# Fitting a nanobody to a nuclear transport factor 2 family protein

The site on this nuclear transport factor 2 family protein, from a Solirubrobacterales bacterium, posed a problem of mixed chemistry. Its strands presented tryptophan and tyrosine rings, while nearby loops carried both acidic and basic side chains. A binder had to cover the nonpolar surfaces without leaving those charges cut off from water or a partner.

Target sequence: MTPEEKVAREFVSTFNRSELDAFVELLDPEVEIHGMRGLKKGPEEARSWATKKPGGVQQTILIEACESAADRVLLEVKREWRWEEDDELAYTDELFWLFGMRNEKVLSWRPFEDPEEARTAFDA

Starting nanobody sequence: DVQLVESGGGVVQPGGSLRLSCVASGYMYKMILMGWYRQAPGKEREKVAHISNRINQKYADSAKGRFTISRDESKNTVYLQMNSLRPEDTAAYYCRALDFSGFEEYWGQGTLVTVSS

Predicted starting complex, target first:
Amino acid sequence: MTPEEKVAREFVSTFNRSELDAFVELLDPEVEIHGMRGLKKGPEEARSWATKKPGGVQQTILIEACESAADRVLLEVKREWRWEEDDELAYTDELFWLFGMRNEKVLSWRPFEDPEEARTAFDA
Amino acid sequence: DVQLVESGGGVVQPGGSLRLSCVASGYMYKMILMGWYRQAPGKEREKVAHISNRINQKYADSAKGRFTISRDESKNTVYLQMNSLRPEDTAAYYCRALDFSGFEEYWGQGTLVTVSS
């Protein structure tokens, strides 16, 4: 397991557990989070992004596959949303999470729904 | 932005029926889960039913057997058919949409249902 892969897996772990201080320590000072509603820059905006949740549901990211090359990591993930009140599955989907790394820190995170777009971005 | 507009509320006698509608409009590219909630006077808002494009319907215990949630994707509309209404069903009914792609939730302004003699 490469150092980059370990960082990507810890990103997911701290994200899932809402361990936000540990989460922020994985981030490069110039980290870019490519959220659906726009780019978040720097660790404090990334922290805010990681805490955002619709009320009454919990998100869990399950890693299904991991591929790394140089300073990039591509995760295939299953995202589960569960109701807090009874832990019943509300929604699930499949995504691809592309990480760019620098000095064993996350420099960028970008989600994809389309596997071909994710592959193209990973190979670029 | 997504807007949710509820309609179909009103005053009905016990044992009656109402059909609530929720029309979603705006930029809804990734809207995935829709549901109905209700809030009676002096009580907290509670889930009634939800429906998704990938997971079937789910109902609160209080709604099972009497209420049916359904979806018309061609009209971006979700319905709540409420049968055998009781006075305890009196509440404001709210539509909720969850867009998991952007971590967004949207609420309508509500429609009032009153069940009384």

All effects on binding described here, like the structures behind them, were computed predictions and were not measured in a laboratory. Residues are numbered sequentially along each chain, not by an antibody scheme.

At the start, the binder's CDR1 and CDR2 lay against target Trp83 and Tyr91, and its CDR3 reached target Arg37, Pro54 and Trp81. Each variant was made from, and compared with, the incumbent, meaning the best design up to that point.

## 1. Binder positions 30 and 33

Glycine in place of Lys30, with isoleucine in place of Leu33, was predicted to be neutral. The glycine gave up a salt bridge to target Glu113, while position 33 moved from target Trp83 to Ala90 and Tyr91. The effects may have been small or may have cancelled. Neither replacement was kept.

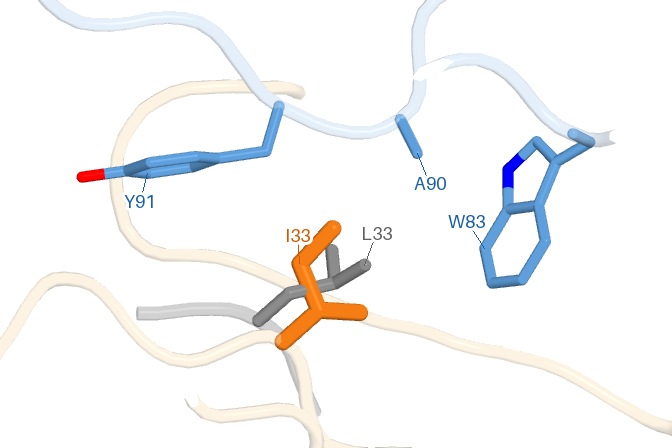
Isoleucine (orange) in place of binder Leu33 (gray), with target Trp83, Ala90 and Tyr91 (blue). Here and below, any dashes link polar atoms that lie close in one sampled model; the discussion ignores those that don't recur across predictions.

## 2. Binder position 104

Glycine in place of Glu104 was also predicted to be neutral, leaving the incumbent unchanged. Salt bridges to target Arg37 and Lys52 disappeared, while binder Tyr29 gained packing and a hydrogen bond with target Glu113. Ion pairs often barely repay the cost of shedding water, which may be why these were dispensable.

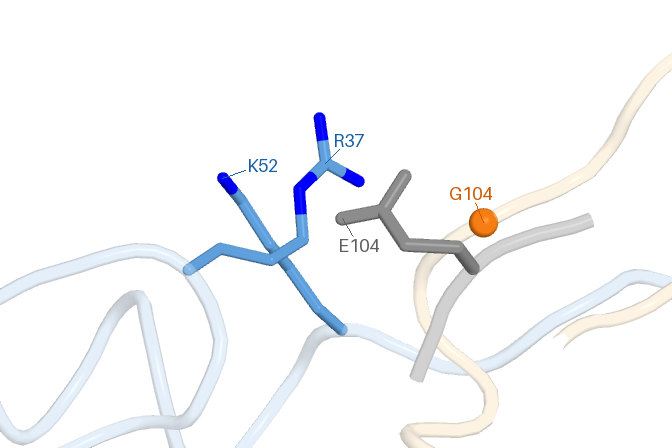
Glycine in place of binder Glu104, with target Arg37 and Lys52.

## 3. Binder position 55

The prediction for leucine in place of Ile55 was neutral, and isoleucine stayed. It had rested on target Leu89, Ala90 and Tyr91, whereas leucine found no lasting partner. New packing between binder Phe103 and target Lys52 may have offset the loss.

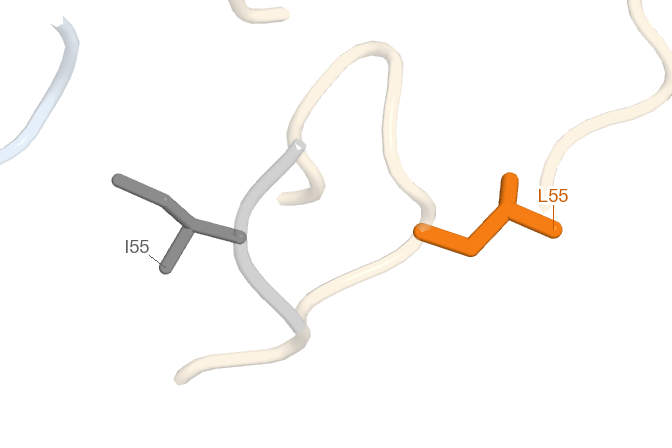
Leucine in place of binder Ile55, with the earlier binder superimposed on the new pose.

## 4. Binder position 100

Leucine in place of Phe100 was predicted to be beneficial, and this variant became the incumbent. Both side chains lay against target Trp81 and Tyr91, so the smaller one may have helped by letting its surroundings settle differently. Binder Tyr29, Met31 and Leu33 gained contact with target Arg37, Arg79 and Ala90, respectively, although the losses included the salt bridge from binder Glu104 to target Lys52.

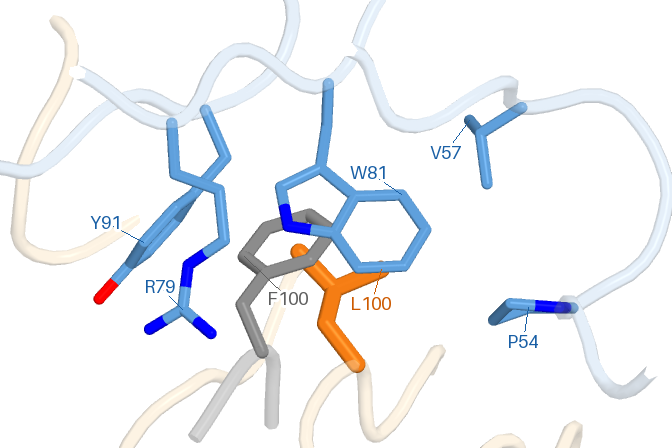
Leucine in place of binder Phe100, with target Pro54, Val57, Arg79, Trp81 and Tyr91.

## 5. Binder positions 58 and 102

Glycine in place of Lys58 and tyrosine in place of Gly102 were together predicted to be beneficial, and both were carried forward. Position 58 only grazed target Glu88 before and after. Binder Gly102 had brushed target Arg37, but the tyrosine settled against target Met36. Aromatic rings pair well with methionine, making this a plausible source of the gain, though neither replacement was tried alone.

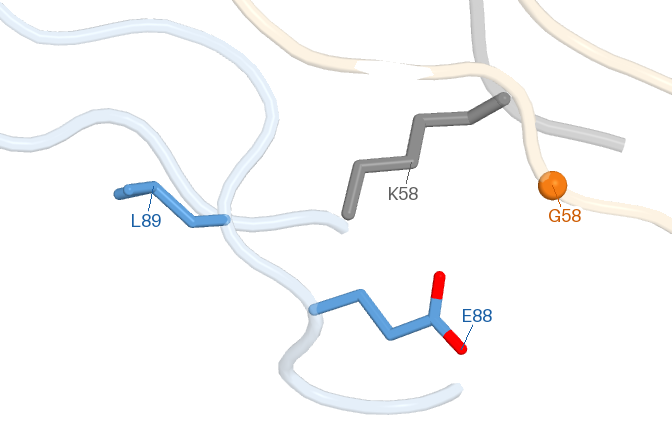
Glycine in place of binder Lys58, with target Glu88 and Leu89.

## 6. Binder position 103

With tyrosine in place of Phe103, the predicted effect was neutral and the incumbent stood. Either ring sat among target Arg37, Lys52, Lys53, Pro54 and Trp81, and the added hydroxyl found no evident partner. Elsewhere, binder Lys47 lost its salt bridge to target Glu85.

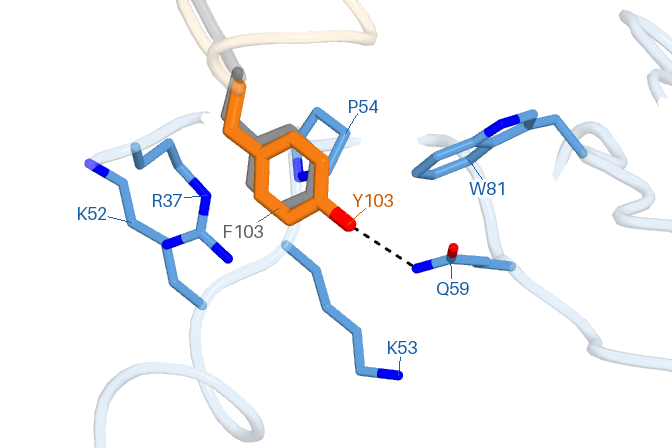
Tyrosine in place of binder Phe103, with target Arg37, Lys52, Lys53, Pro54, Gln59 and Trp81.

## 7. Binder position 50

Isoleucine in place of His50 was predicted to be deleterious and was dropped. The CDR2 histidine had both touched and hydrogen-bonded to target Trp83, and isoleucine preserved only the nonpolar contact. The missing bond probably mattered, although CDR3 also lost some packing against target Arg37, Lys52 and Pro54.

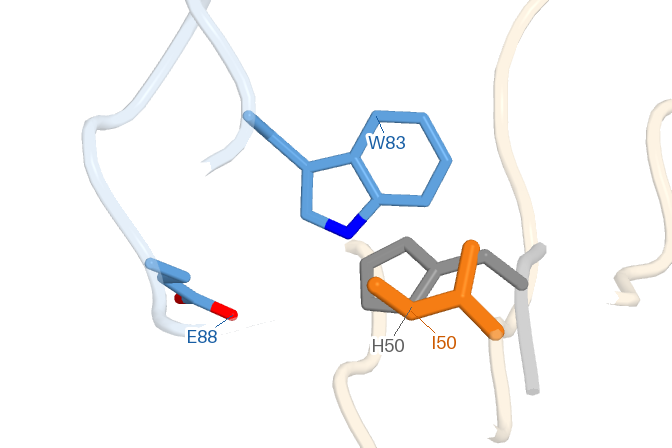
Isoleucine in place of binder His50, with target Trp83 and Glu88.

## 8. Binder position 53

A variant with tryptophan in place of Asn53 was predicted to be neutral and was not retained. Like the asparagine, the large ring merely skimmed target Tyr91, so its extra nonpolar surface apparently went unused.

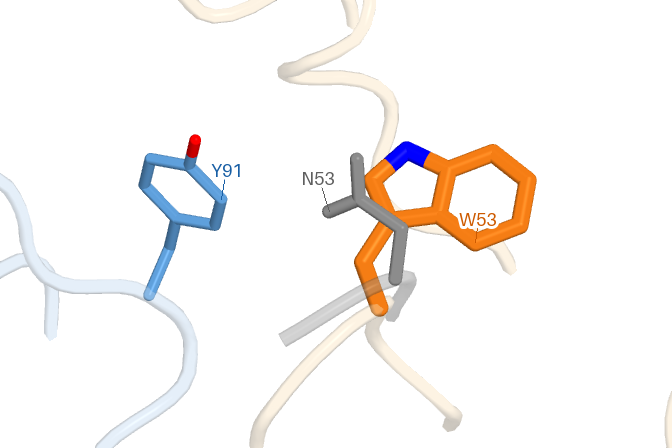
Tryptophan in place of binder Asn53, with target Tyr91.

## 9. Binder positions 29, 31 and 103

This variant combined serine in place of Tyr29, arginine in place of Met31 and tyrosine in place of Phe103. It was predicted to be beneficial and became the incumbent.

Position 29 had no stable contact either way. Binder Arg31 preserved methionine's packing on target Tyr91 and added salt bridges to target Asp93 and Glu113, despite the nearby positive charge of target Arg79. Binder Tyr103 kept the ring's contacts and this time hydrogen-bonded to target Gln59. Since that replacement alone had been neutral, the arginine or the combination seems the likelier cause.

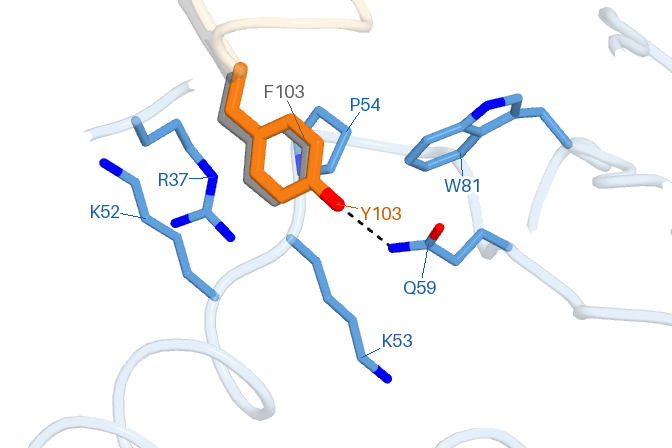
Tyrosine in place of binder Phe103, shown among target Arg37, Lys52, Lys53, Pro54, Gln59 and Trp81.

## 10. Binder positions 32 and 100

Arginine in place of Ile32, paired with aspartate in place of Leu100, was predicted to be strongly deleterious, and both were discarded. Position 32 lost a marginal contact with target Tyr91. Position 100 left target Trp81 and Tyr91 and only brushed target Met36. A carboxylate is costly to bury against aromatic rings, which probably explains much of the decline, though the arginine may have contributed.

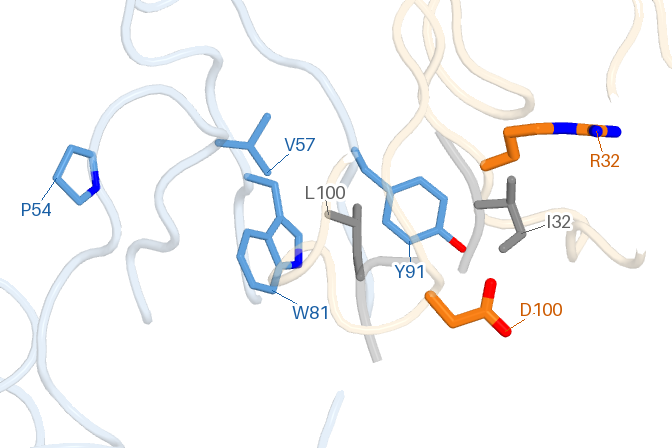
Aspartate in place of binder Leu100 and arginine in place of Ile32, with target Pro54, Val57, Trp81 and Tyr91.

## 11. Binder positions 53 and 103

For isoleucine in place of Asn53 with histidine in place of Tyr103, the prediction was strongly deleterious, so the incumbent remained. Isoleucine lost the hydrogen bond that the asparagine was by then making to target Tyr91. Histidine still met target Pro54 and bonded to the backbone of target Lys52, but gave up the tyrosine's broader packing and its bond to target Gln59. The smaller ring may have filled this site poorly, although its effect was not isolated.

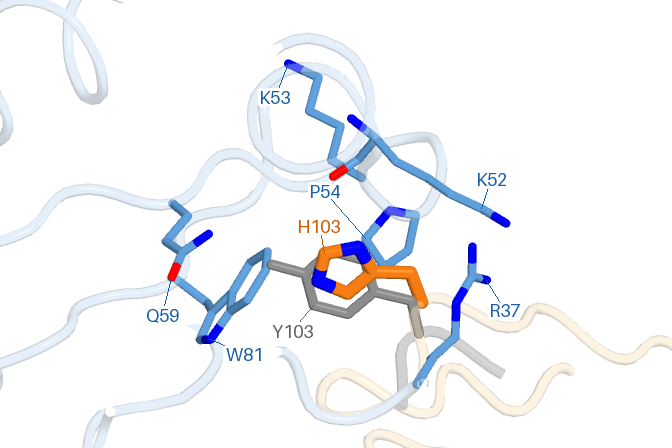
Histidine in place of binder Tyr103, with target Arg37, Lys52, Lys53, Pro54, Gln59 and Trp81.

## 12. Binder position 33

On its own, isoleucine in place of Leu33 was predicted to be beneficial and was adopted. It maintained contact with target Trp83 and Ala90 and also reached target Tyr91, while binder Leu100 gained target Pro54. Branching nearer the backbone may have suited this surface. In the first variant, the loss of binder Lys30 or the different surrounding sequence could have hidden that advantage.

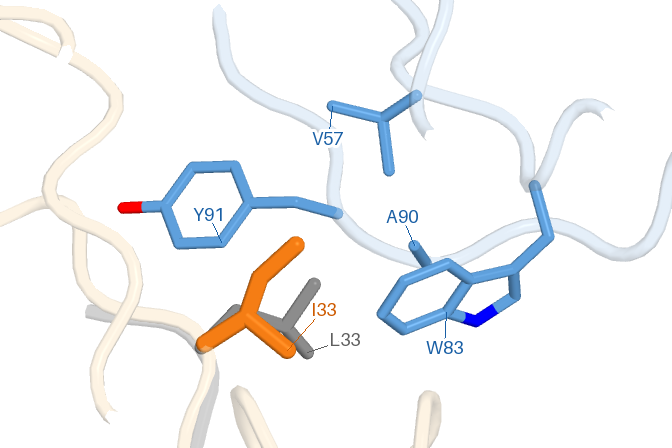
Isoleucine in place of binder Leu33, with target Val57, Trp83, Ala90 and Tyr91.

## 13. Binder positions 31, 53 and 100

Serine in place of Arg31, tryptophan in place of Asn53 and phenylalanine in place of Leu100 were jointly predicted to be strongly deleterious. None was kept.

Serine still touched target Tyr91 but could not replace the salt bridges to target Asp93 and Glu113. Position 53 had no lasting partner in either form. Phenylalanine stayed on target Trp81 and Tyr91 while exchanging target Pro54 for Val57. The lost charge pairing and the reversal of the fourth variant were both plausible causes.

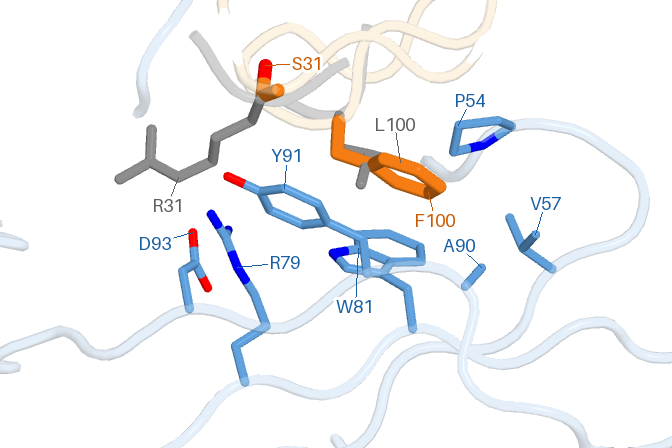
Phenylalanine in place of binder Leu100 and serine in place of Arg31, with target residues including Pro54, Val57, Trp81, Tyr91 and Asp93.

## 14. Binder positions 52, 56 and 101

Valine in place of Ser52, histidine in place of Asn56 and aspartate in place of Ser101 were predicted to be beneficial as a set, giving a new incumbent. Position 52 remained against target Tyr91, and position 101 against target Met36. The histidine reached target Tyr91 and Thr92, where asparagine had made no regular contact. Fuller coverage of that strand may have helped, but no single replacement could be credited.

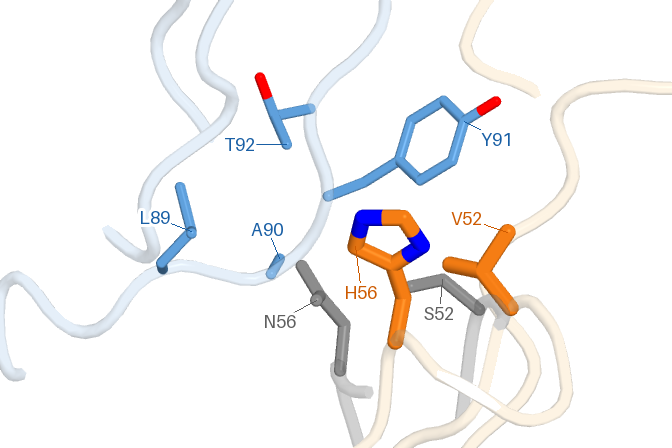
Histidine in place of binder Asn56 and valine in place of Ser52, with target Leu89, Ala90, Tyr91 and Thr92.

## 15. Binder positions 101 and 102

Glycine in place of both Asp101 and Tyr102 was predicted to be strongly deleterious and was rejected. Their packing against target Met36 dwindled to glancing contact, and the binder shifted on the target. Binder Lys30 lost its salt bridge to target Glu113, and binder His50 its hydrogen bond to target Trp83. Besides removing surface, adjacent glycines may have made CDR3 too flexible.

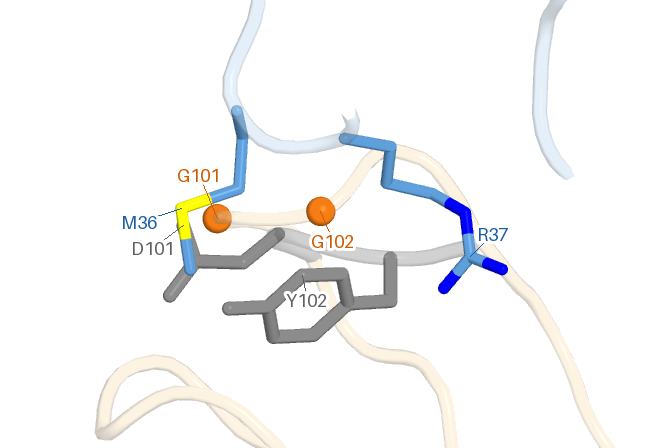
Glycine in place of binder Asp101 and Tyr102, with target Met36 and Arg37.

## 16. Binder position 101

Tryptophan in place of Asp101 was predicted to be strongly deleterious, and aspartate stayed. The ring reached beyond target Met36 to Leu95 and Glu113. However, binder Lys30 lost its salt bridge to that glutamate, and binder His50 lost its hydrogen bond to target Trp83 and its packing on target Ala90. The bulky side chain apparently made local contacts at the expense of more valuable ones.

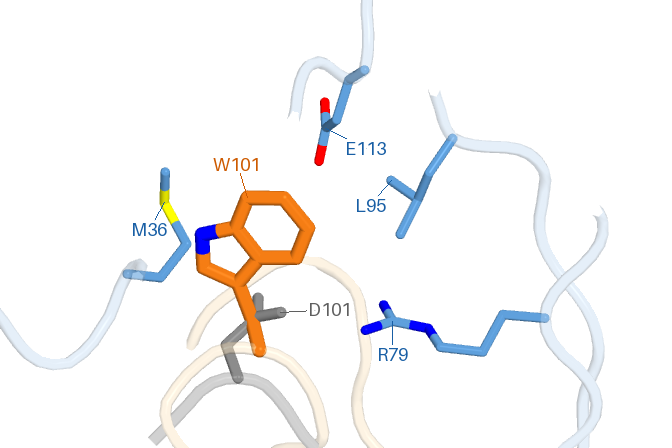
Tryptophan in place of binder Asp101, with target Met36, Arg79, Leu95 and Glu113.

## 17. Binder positions 32 and 105

Threonine in place of Ile32, with aspartate in place of Glu105, was predicted to be beneficial, and both were kept. Position 32 had no persistent contact before or after, and position 105 gained only a faint touch on target Gly55. The contacts did not explain this gain.

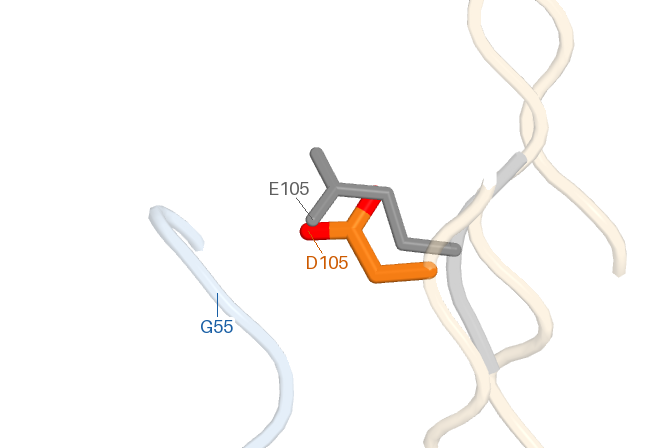
Aspartate in place of binder Glu105, with target Gly55.

## The resulting design

The seventeenth variant was the best overall, accumulating the replacements from variants 4, 5, 9, 12, 14 and 17. It was predicted to be far better than the starting nanobody, and its interface was modelled with confidence.

Final sequence: DVQLVESGGGVVQPGGSLRLSCVASGYMSKRTIMGWYRQAPGKEREKVAHIVNRIHQGYADSAKGRFTISRDESKNTVYLQMNSLRPEDTAAYYCRALDLDYYEDYWGQGTLVTVSS

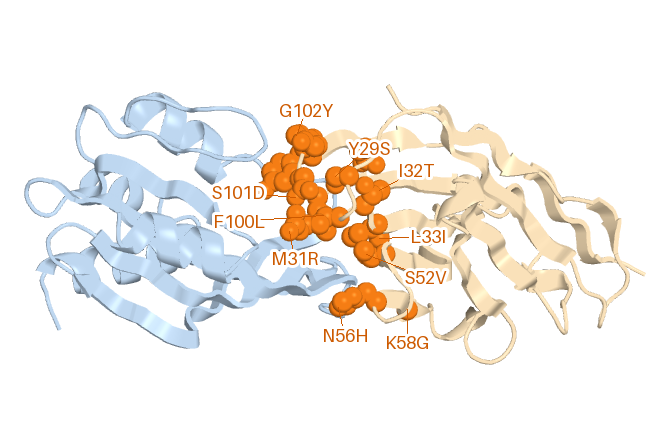
The whole final complex, with the target in pale blue, the binder in pale orange and side chains that differ from the start as orange spheres.

## What the predictions favored

At the target's aromatic center, the predictions favored medium-sized aliphatic side chains: binder Leu100 against target Pro54, Trp81 and Tyr91, and binder Ile33 against target Trp83. Larger rings suited other parts of CDR3, with binder Tyr102 on target Met36 and binder Tyr103 between target Trp81 and the basic loops, bonded to target Gln59.

Around that center, the favored designs combined packing with polar pairing. Binder His50 hydrogen-bonded to target Trp83, binder Arg31 paired with target Asp93 and Glu113, and binder Val52 and His56 covered target Tyr91. Support for binder positions 31, 52, 56 and 102 came only from combined replacements and was less direct than that for 33, 50 and 100.

The predictions argued against a purely aliphatic residue at binder position 50 and a bulky one at 101. On the evidence of combined replacements, they also disfavored a negative charge at 100, a short uncharged side chain at 31, a smaller polar ring at 103, and glycines at both 101 and 102.